Engineer: The target is an antibiotic biosynthesis monooxygenase from a Dehalococcoidia bacterium: MQSPPSCSRLQDIPCRDGGIAPLARQCRNGRVRFPAPVLYDAPAETTRRRAPMPTVGVVARFTIQADKTDEFARVANEFVVAPSQQEKGCIRYELWQDNEDPTIFAMVEEWESDEDLNAHLANAGSRGGPSLGDYMAGPPDMRRFSKTGG

The starting minibinder is: QIYSKQDLIDLARRKVKEYSERNGKTEEDFQKMFQQVKDQILSMSPEGASKVYKMLKDQPPDPLFAYFFV

Predicted structure:
């Protein structure tokens, strides 16, 4: 039996092996009533399980000014790719260049949840370094994807 | 035609709002995202802001997001 992440605070609440808890029950509303004996056995219902929640894919595509492609790749990798890979829930964050048109790039991303992606987006303005938009030759594209299988 | 920073700010408000609604973001999320875009626009040159407005004005919200947030 595998119990994935047990590191939450609820996971740290002591539970005795034998089911003893120092819990008291009392009556409410002036009538003597035992609430259901809710004993906190905080089982380590934790961490990742075999069937995780669906991940979120993102592909963003950029057309970069022809004389700035090398600088764009360097800047994006240093100031965007590397920090994003350290963020909670980031499974993949990679910059790819088209094999036939060197001005075309794609950021290929995967996140454990929409919530993690949303946190990433909310933090984008706090990164150091140049704006990636300054390198663009035209409007970029960005789409969200769901895995279809695998 | 020459567009102002305020024109780009107004455009960004609409596009970020549309994106937020489409993706189920809270009002708090929208305000945070829009404030980040606004701060970036205010730091642009007037010429830069006009160029970005022209690039994005007829686009769906997603290019604006990719421009400012990726």
């Amino acid at each position: 039996m595998q119990s994935p992440p047990s590191c939450s605070r609820l996971q740290d609440i002591p539970c005795r092996d034998g089911g003893i808890a120092p819990l008291a029950r009392q009556c409410r509303n002036g009538r003597v009533r035992f609430p259901a004996p809710v004993l906190y056995d905080a089982p380590a219902e934790t961490t990742r399980r075999r069937a995780p929640m669906p991940t979120v894919g993102v592909v963003a595509r950029f057309t970069i000014q022809a004389d700035k492609t090398d600088e764009f790749a360097r800047v994006a990798n240093e100031f965007v790719v590397a920090p994003s890979q350290q963020e909670k829930g980031c499974i993949r964050y990679e910059l790819w260049q088209d094999n036939e048109d060197p001005t075309i790039f794609a950021m290929v991303e995967e996140w454990e949840s929409d919530e993690d992606l949303n946190a990433h987006l909310a933090n984008a303005g706090s990164r150091g370094g140049p704006s990636l938009g300054d390198y663009m030759a035209g409007p970029p594209d960005m789409r969200r994807f769901s895995k279809t299988g695998g | 035609q020459i567009y102002s920073k305020q024109d780009l700010i107004d455009l960004a408000r609409r596009k970020v709002k549309e994106y937020s609604e489409r993706n189920g973001k809270t009002e708090e999320d929208f305000q945070k995202m829009f404030q980040q875009v606004k701060d970036q626009i205010l730091s642009m040159s007037p010429e830069g802001a006009s160029k970005v407005y022209k690039m994005l004005k007829d686009q769906p919200p997603d290019p604006l997001f990719a421009y400012f947030f990726v």

Analyst: Every structure and change in binding discussed here is computed rather than measured.

Engineer: What does N23D, in the binder's first helix, do to binding strength?

Analyst: Predicted strength falls sharply. Binder N23 only grazes target R144. An aspartate might seem a natural partner for arginine, but the design has no reliable pose, so contacts cannot explain the loss.

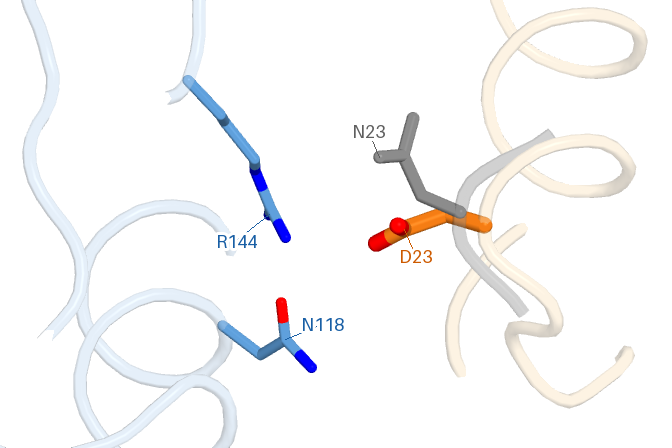
N23D is overlaid on the parent's pose, with the old side chain gray, the new one orange, and target N118 and R144 blue. Each close-up shows one of several predicted models, with close polar atoms joined by dashes; some don't hold up in repeat predictions, and the text doesn't count them.

Engineer: How does D62P alter recognition of the target?

Analyst: Modelled recognition worsens. Binder D62, in helix 4, lightly touches target M142, and the proline design cannot be placed with confidence. Proline removes a charge and restricts the backbone, either of which might matter.

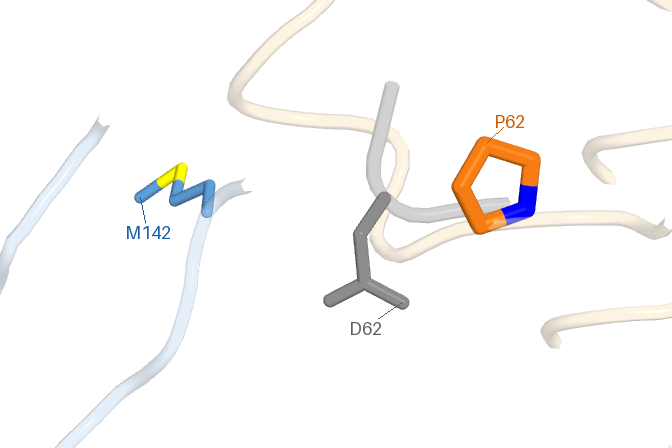
Binder substitution D62P is shown beside target M142.

Engineer: Would P63V be expected to raise or lower binding relative to the parent?

Analyst: Lower it, most likely. Binder P63, also in helix 4, rests against target P140. Valine's placement is uncertain, but being nonpolar is apparently not enough here.

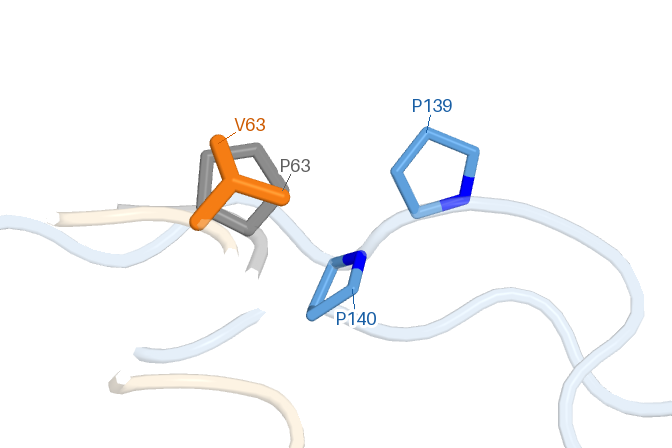
Binder substitution P63V is shown with target P139 and P140.

Engineer: Is P63Y beneficial, detrimental or neutral?

Analyst: Strongly detrimental, by prediction. No dependable pose shows what replaces the contact with target P140, though a large aromatic ring may be hard to fit against that loop.

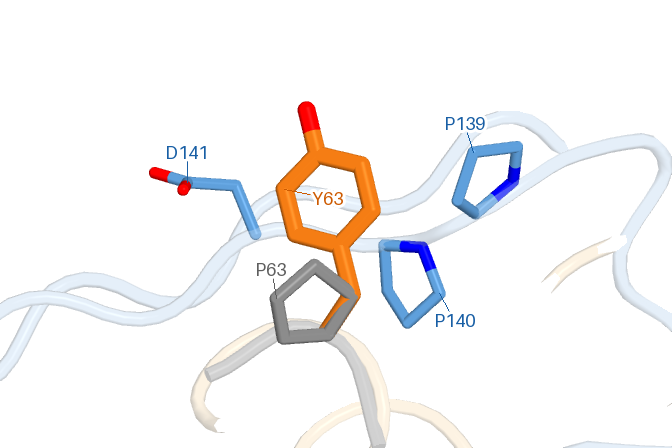
P63Y is overlaid on the parent's pose near target P139, P140 and D141.

Engineer: True or false: M55F/F69Y changes binding very little.

Analyst: False; predicted binding deteriorates. In the parent, M55 in helix 3 lies against target G138 and P139, and F69 in helix 4 against target L121 and A124. The substitutions add a rigid ring and a hydroxyl at largely nonpolar contacts, but the pose is unresolved and neither can be blamed alone.

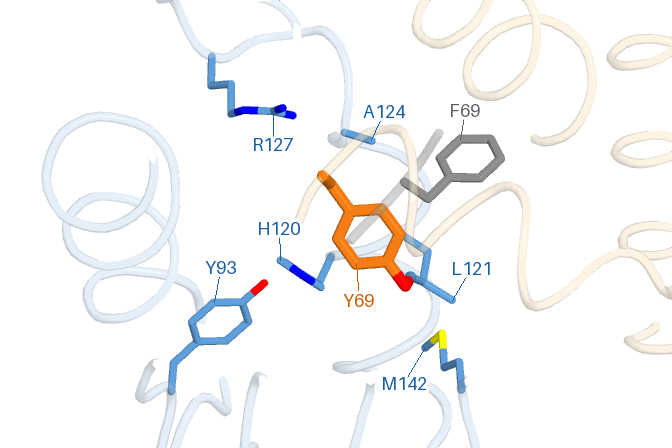
Binder substitution F69Y is shown with nearby target residues, including L121, A124 and R127.

Engineer: What is the impact of P63S on binding strength?

Analyst: Computed strength increases greatly, and this design becomes the parent. Where proline only leaned on target P140, serine hydrogen-bonds to that residue's backbone, and binder D62 now settles against target M142. A short side chain with a hydroxyl seems well suited to reaching this backbone.

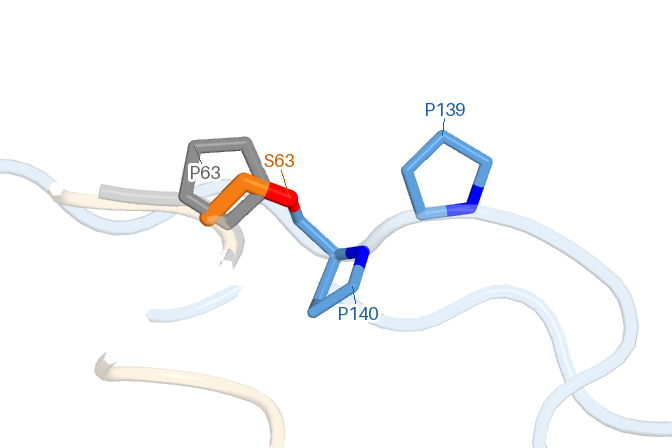
Binder substitution P63S is shown with target P139 and P140.

Engineer: How does S63M affect recognition?

Analyst: It becomes much worse in the prediction. Methionine's side chain cannot replace serine's hydrogen bond to target P140. That is a plausible cause, although there is no trustworthy pose to confirm it.

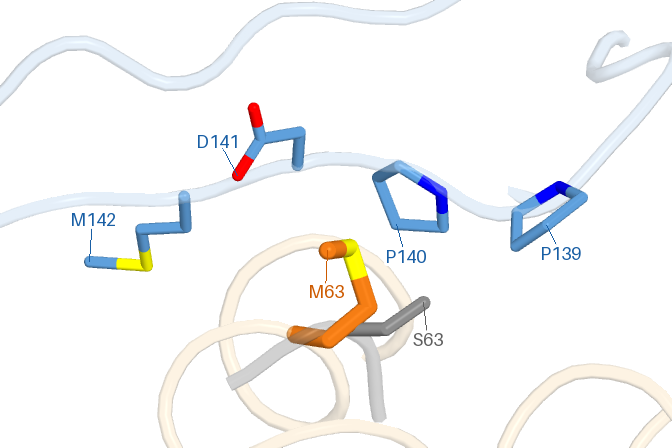
Binder substitution S63M is shown against target P139 through M142.

Engineer: Should Q40M/S63D raise or lower binding?

Analyst: Most likely lower it a great deal. Binder Q40, in helix 2, only brushes target G125 and S131, while binder S63 bonds to the backbone of target P140. A charged aspartate cannot donate a hydrogen bond as serine does, but the pose is uncertain and Q40M may contribute.

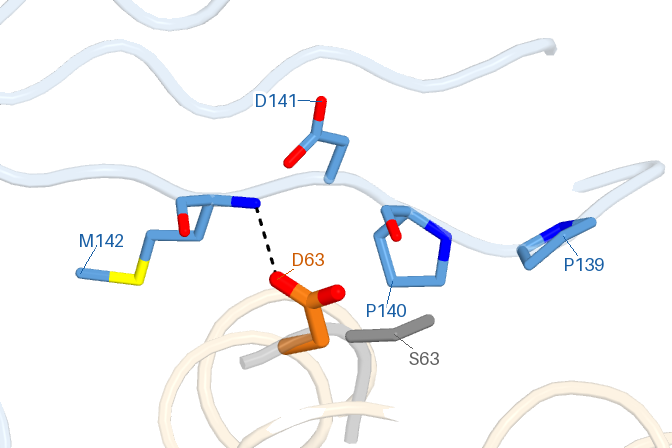
Binder substitution S63D is shown against target P139 through M142.

Engineer: Which label fits K25V: beneficial, detrimental or neutral?

Analyst: Highly beneficial, as modelled, so it joins P63S in the parent. The lysine, in a binder loop, touches and hydrogen-bonds to target N118 but sits near the positive charge of target R144. Valine keeps the packing and probably relieves that repulsion. Binder Y19 also gains contact with target L121 and M142, and the backbone of binder N23 bonds to target N118.

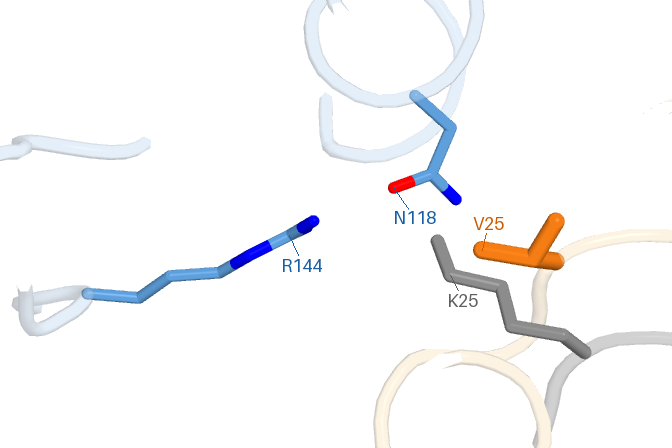
Binder substitution K25V is shown with target N118 and R144.

Engineer: True or false: M33H/Q59I makes little difference.

Analyst: False; binding is expected to weaken. In binder helix 2, histidine keeps methionine's contacts with target L121 and A122 and adds a hydrogen bond to the A122 backbone. Binder loop position 59 still touches target P139. However, binder S63 shifts its bond from target P140 to M142, binder Y19 loses target M142, and binder Q36 loses its bond to target G125. Those changes may outweigh the gain.

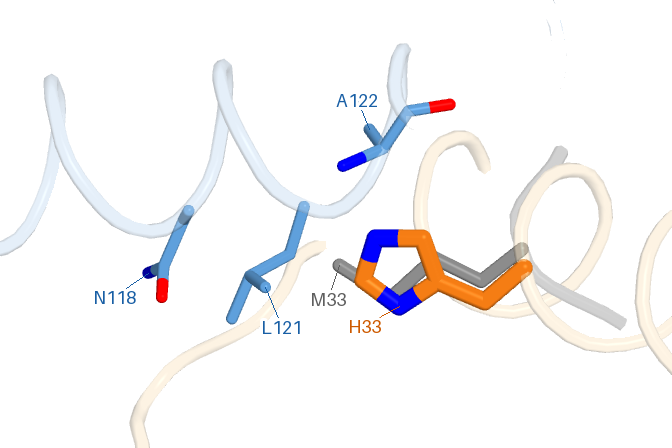
Binder substitution M33H is shown with target N118, L121 and A122.

Engineer: What happens to binding strength with D29E/M55F?

Analyst: Predicted strength is essentially unaffected, so the parent stays. The longer glutamate in binder helix 2 reaches target N118 as well as A122. Phenylalanine keeps target G138 but trades P139 for A137. Together, these shifts bring no apparent advantage.

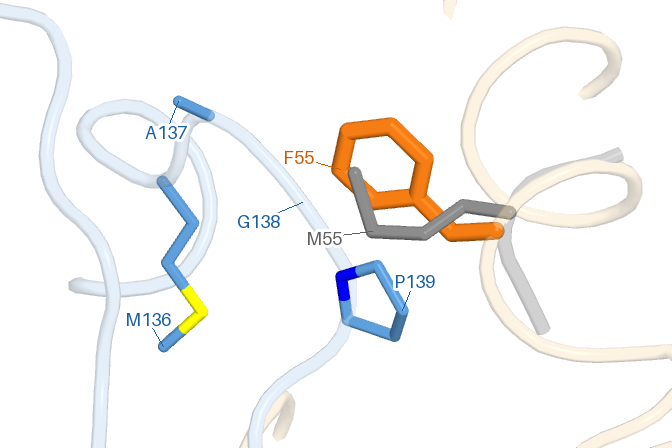
Binder substitution M55F is shown along target M136 through P139.

Engineer: How does F69L change recognition?

Analyst: Modelled recognition improves, and F69L is carried forward. Leucine keeps target A124 but gives up target L121 and a backbone hydrogen bond to target R127. Binder K32 loses its bond to target N123, while binder M33 gains target N118, and binder Q36 touches target N123 and bonds to the backbone of target A124. The smaller side chain may let helix 2 seat better.

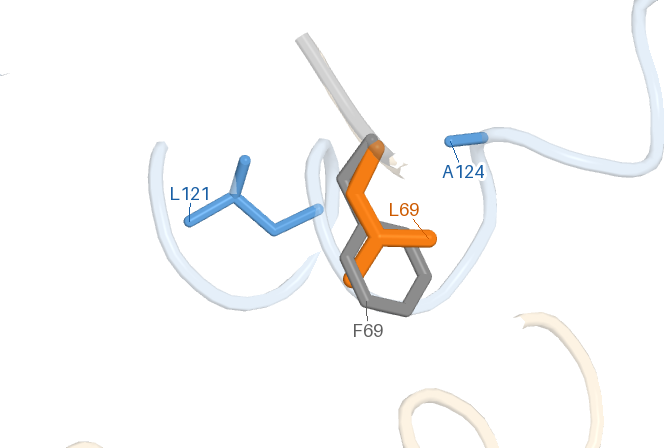
Binder substitution F69L is shown with target L121 and A124.

Engineer: Would A66M raise or lower binding?

Analyst: It is expected to lower it substantially. Alanine in binder helix 4 touches target P140, whereas methionine also reaches target A60, F62, M136 and M142. Binder Y67 gains a backbone bond to target G133, and binder Q36 loses target N123. These contacts do not explain so large a drop, though crowding is possible.

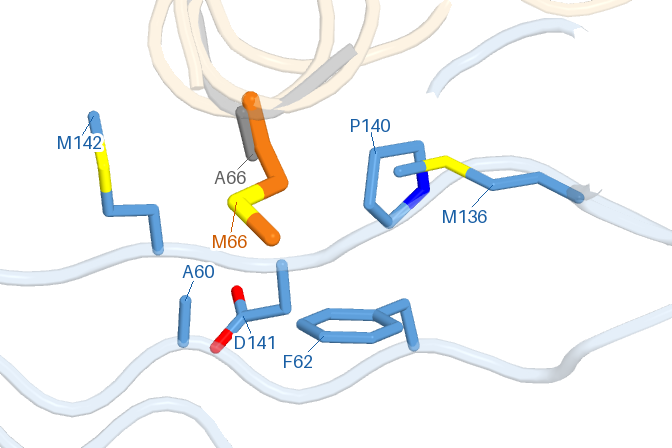
Binder substitution A66M is shown among target A60, F62, M136, P140, D141 and M142.

Engineer: Is Q36D best called beneficial, detrimental or neutral?

Analyst: Neutral in the prediction, and it is not kept. Binder Q36 touches target N123 and bonds to the backbones of target A122, A124 and G125. Aspartate retains only the G125 bond, suggesting that the others add little overall.

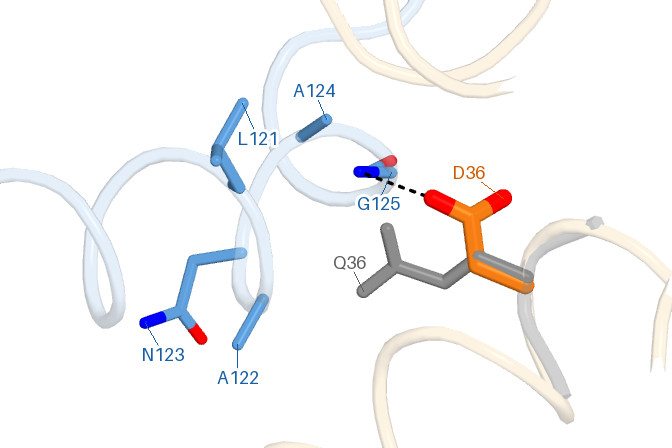
Binder substitution Q36D is shown along target L121 through G125.

Engineer: True or false: V70L leaves binding much as it is.

Analyst: True, as computed, so valine stays. At the binder's tail, both residues touch target F62 and bond through their backbone to target Y93 and H120. Leucine adds target M107 but loses the bond to target R127. Binder A66 gains target M142, while binder Y67 trades contact with target M136 for a backbone bond to target G133. Gains and losses may cancel.

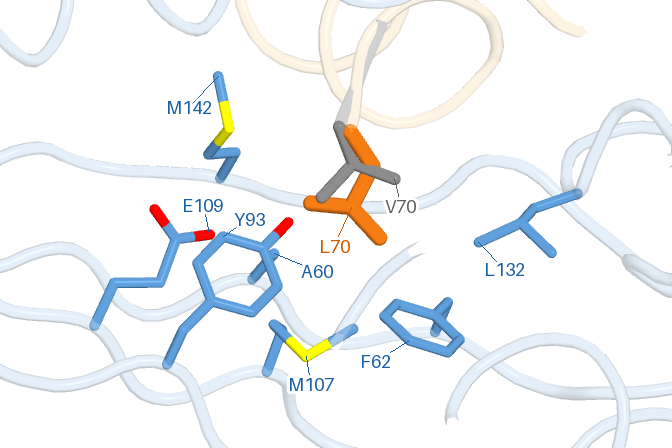
Binder substitution V70L is shown with surrounding target residues, including F62, Y93 and M107.

Engineer: What effect does S63F have on binding strength?

Analyst: Predicted strength decreases. The ring lies against target P140 and D141, but serine's hydrogen bond is gone. Binder A66 gains target D141, and binder Q59 loses target P139. Added packing seems a poor substitute for that bond.

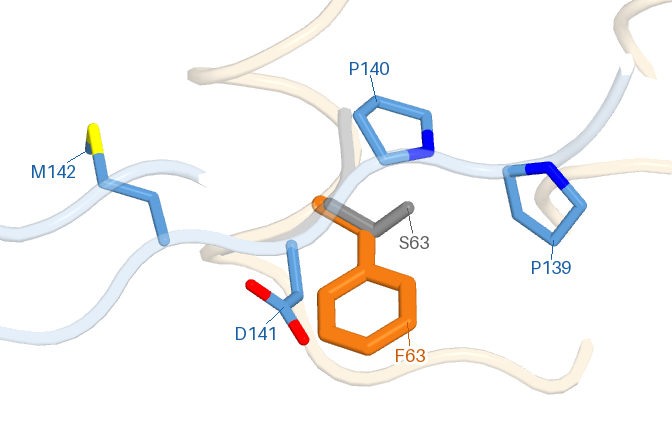
Binder substitution S63F is shown against target P139 through M142.

Engineer: How does Q36S/F65V alter recognition?

Analyst: Recognition is predicted to improve, and both substitutions are kept. Of glutamine's bonds, serine retains the one to the backbone of target G125. In binder helix 4, valine keeps phenylalanine's contact with target M142 and adds target L121. Binder A66 gains target M142, while binder M33 loses target N118. Smaller side chains may allow a closer fit, but neither substitution can be credited alone.

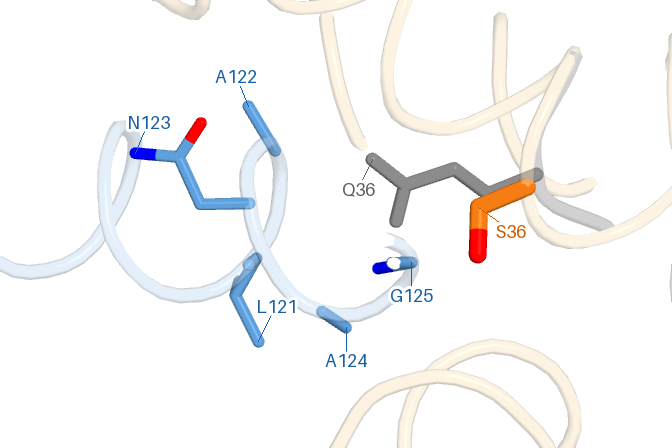
Binder substitution Q36S is shown along target L121 through G125.

Engineer: Which design is best overall?

Analyst: The one carrying K25V/Q36S/P63S/F65V/F69L, which has a confidently modelled interface and far better predicted binding than the start: QIYSKQDLIDLARRKVKEYSERNGVTEEDFQKMFQSVKDQILSMSPEGASKVYKMLKDQPPDSLVAYFLV

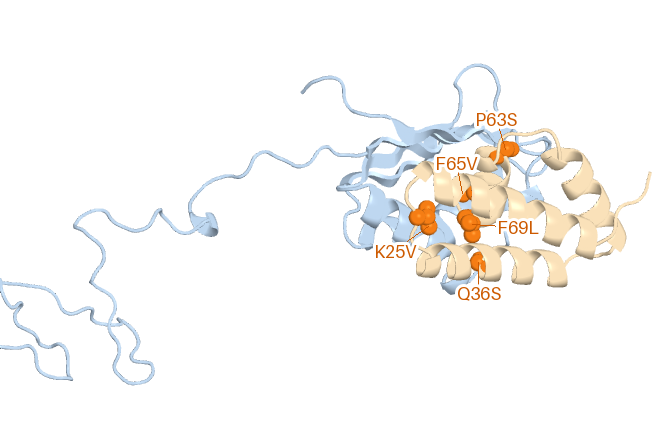
The final complex shows the target in pale blue, the binder in pale orange, and side chains that differ from the start as orange spheres.

Engineer: What does this target want from a binder?

Analyst: The predictions most clearly favor serine at binder position 63, bonding to the backbone of target P140, and an uncharged valine at binder position 25, against target N118 and near R144. They also favor modest nonpolar side chains along binder helix 4: A66 against target P140 and M142, and L69 against target A124. Binder V65, against target L121 and M142, is favored together with binder S36, which bonds to target G125.

The modelled interface also rests on binder Y19 and M33 around target L121, binder M55, Q59 and Y67 along target G133 to P140, and binder V70, whose backbone bonds to target Y93 and H120.

The predictions argue against nonpolar or bulky replacements for binder S63, methionine at 66, proline at 62, aspartate at 23 and lysine at 25. They give no reason to add bulk merely to touch more of the target.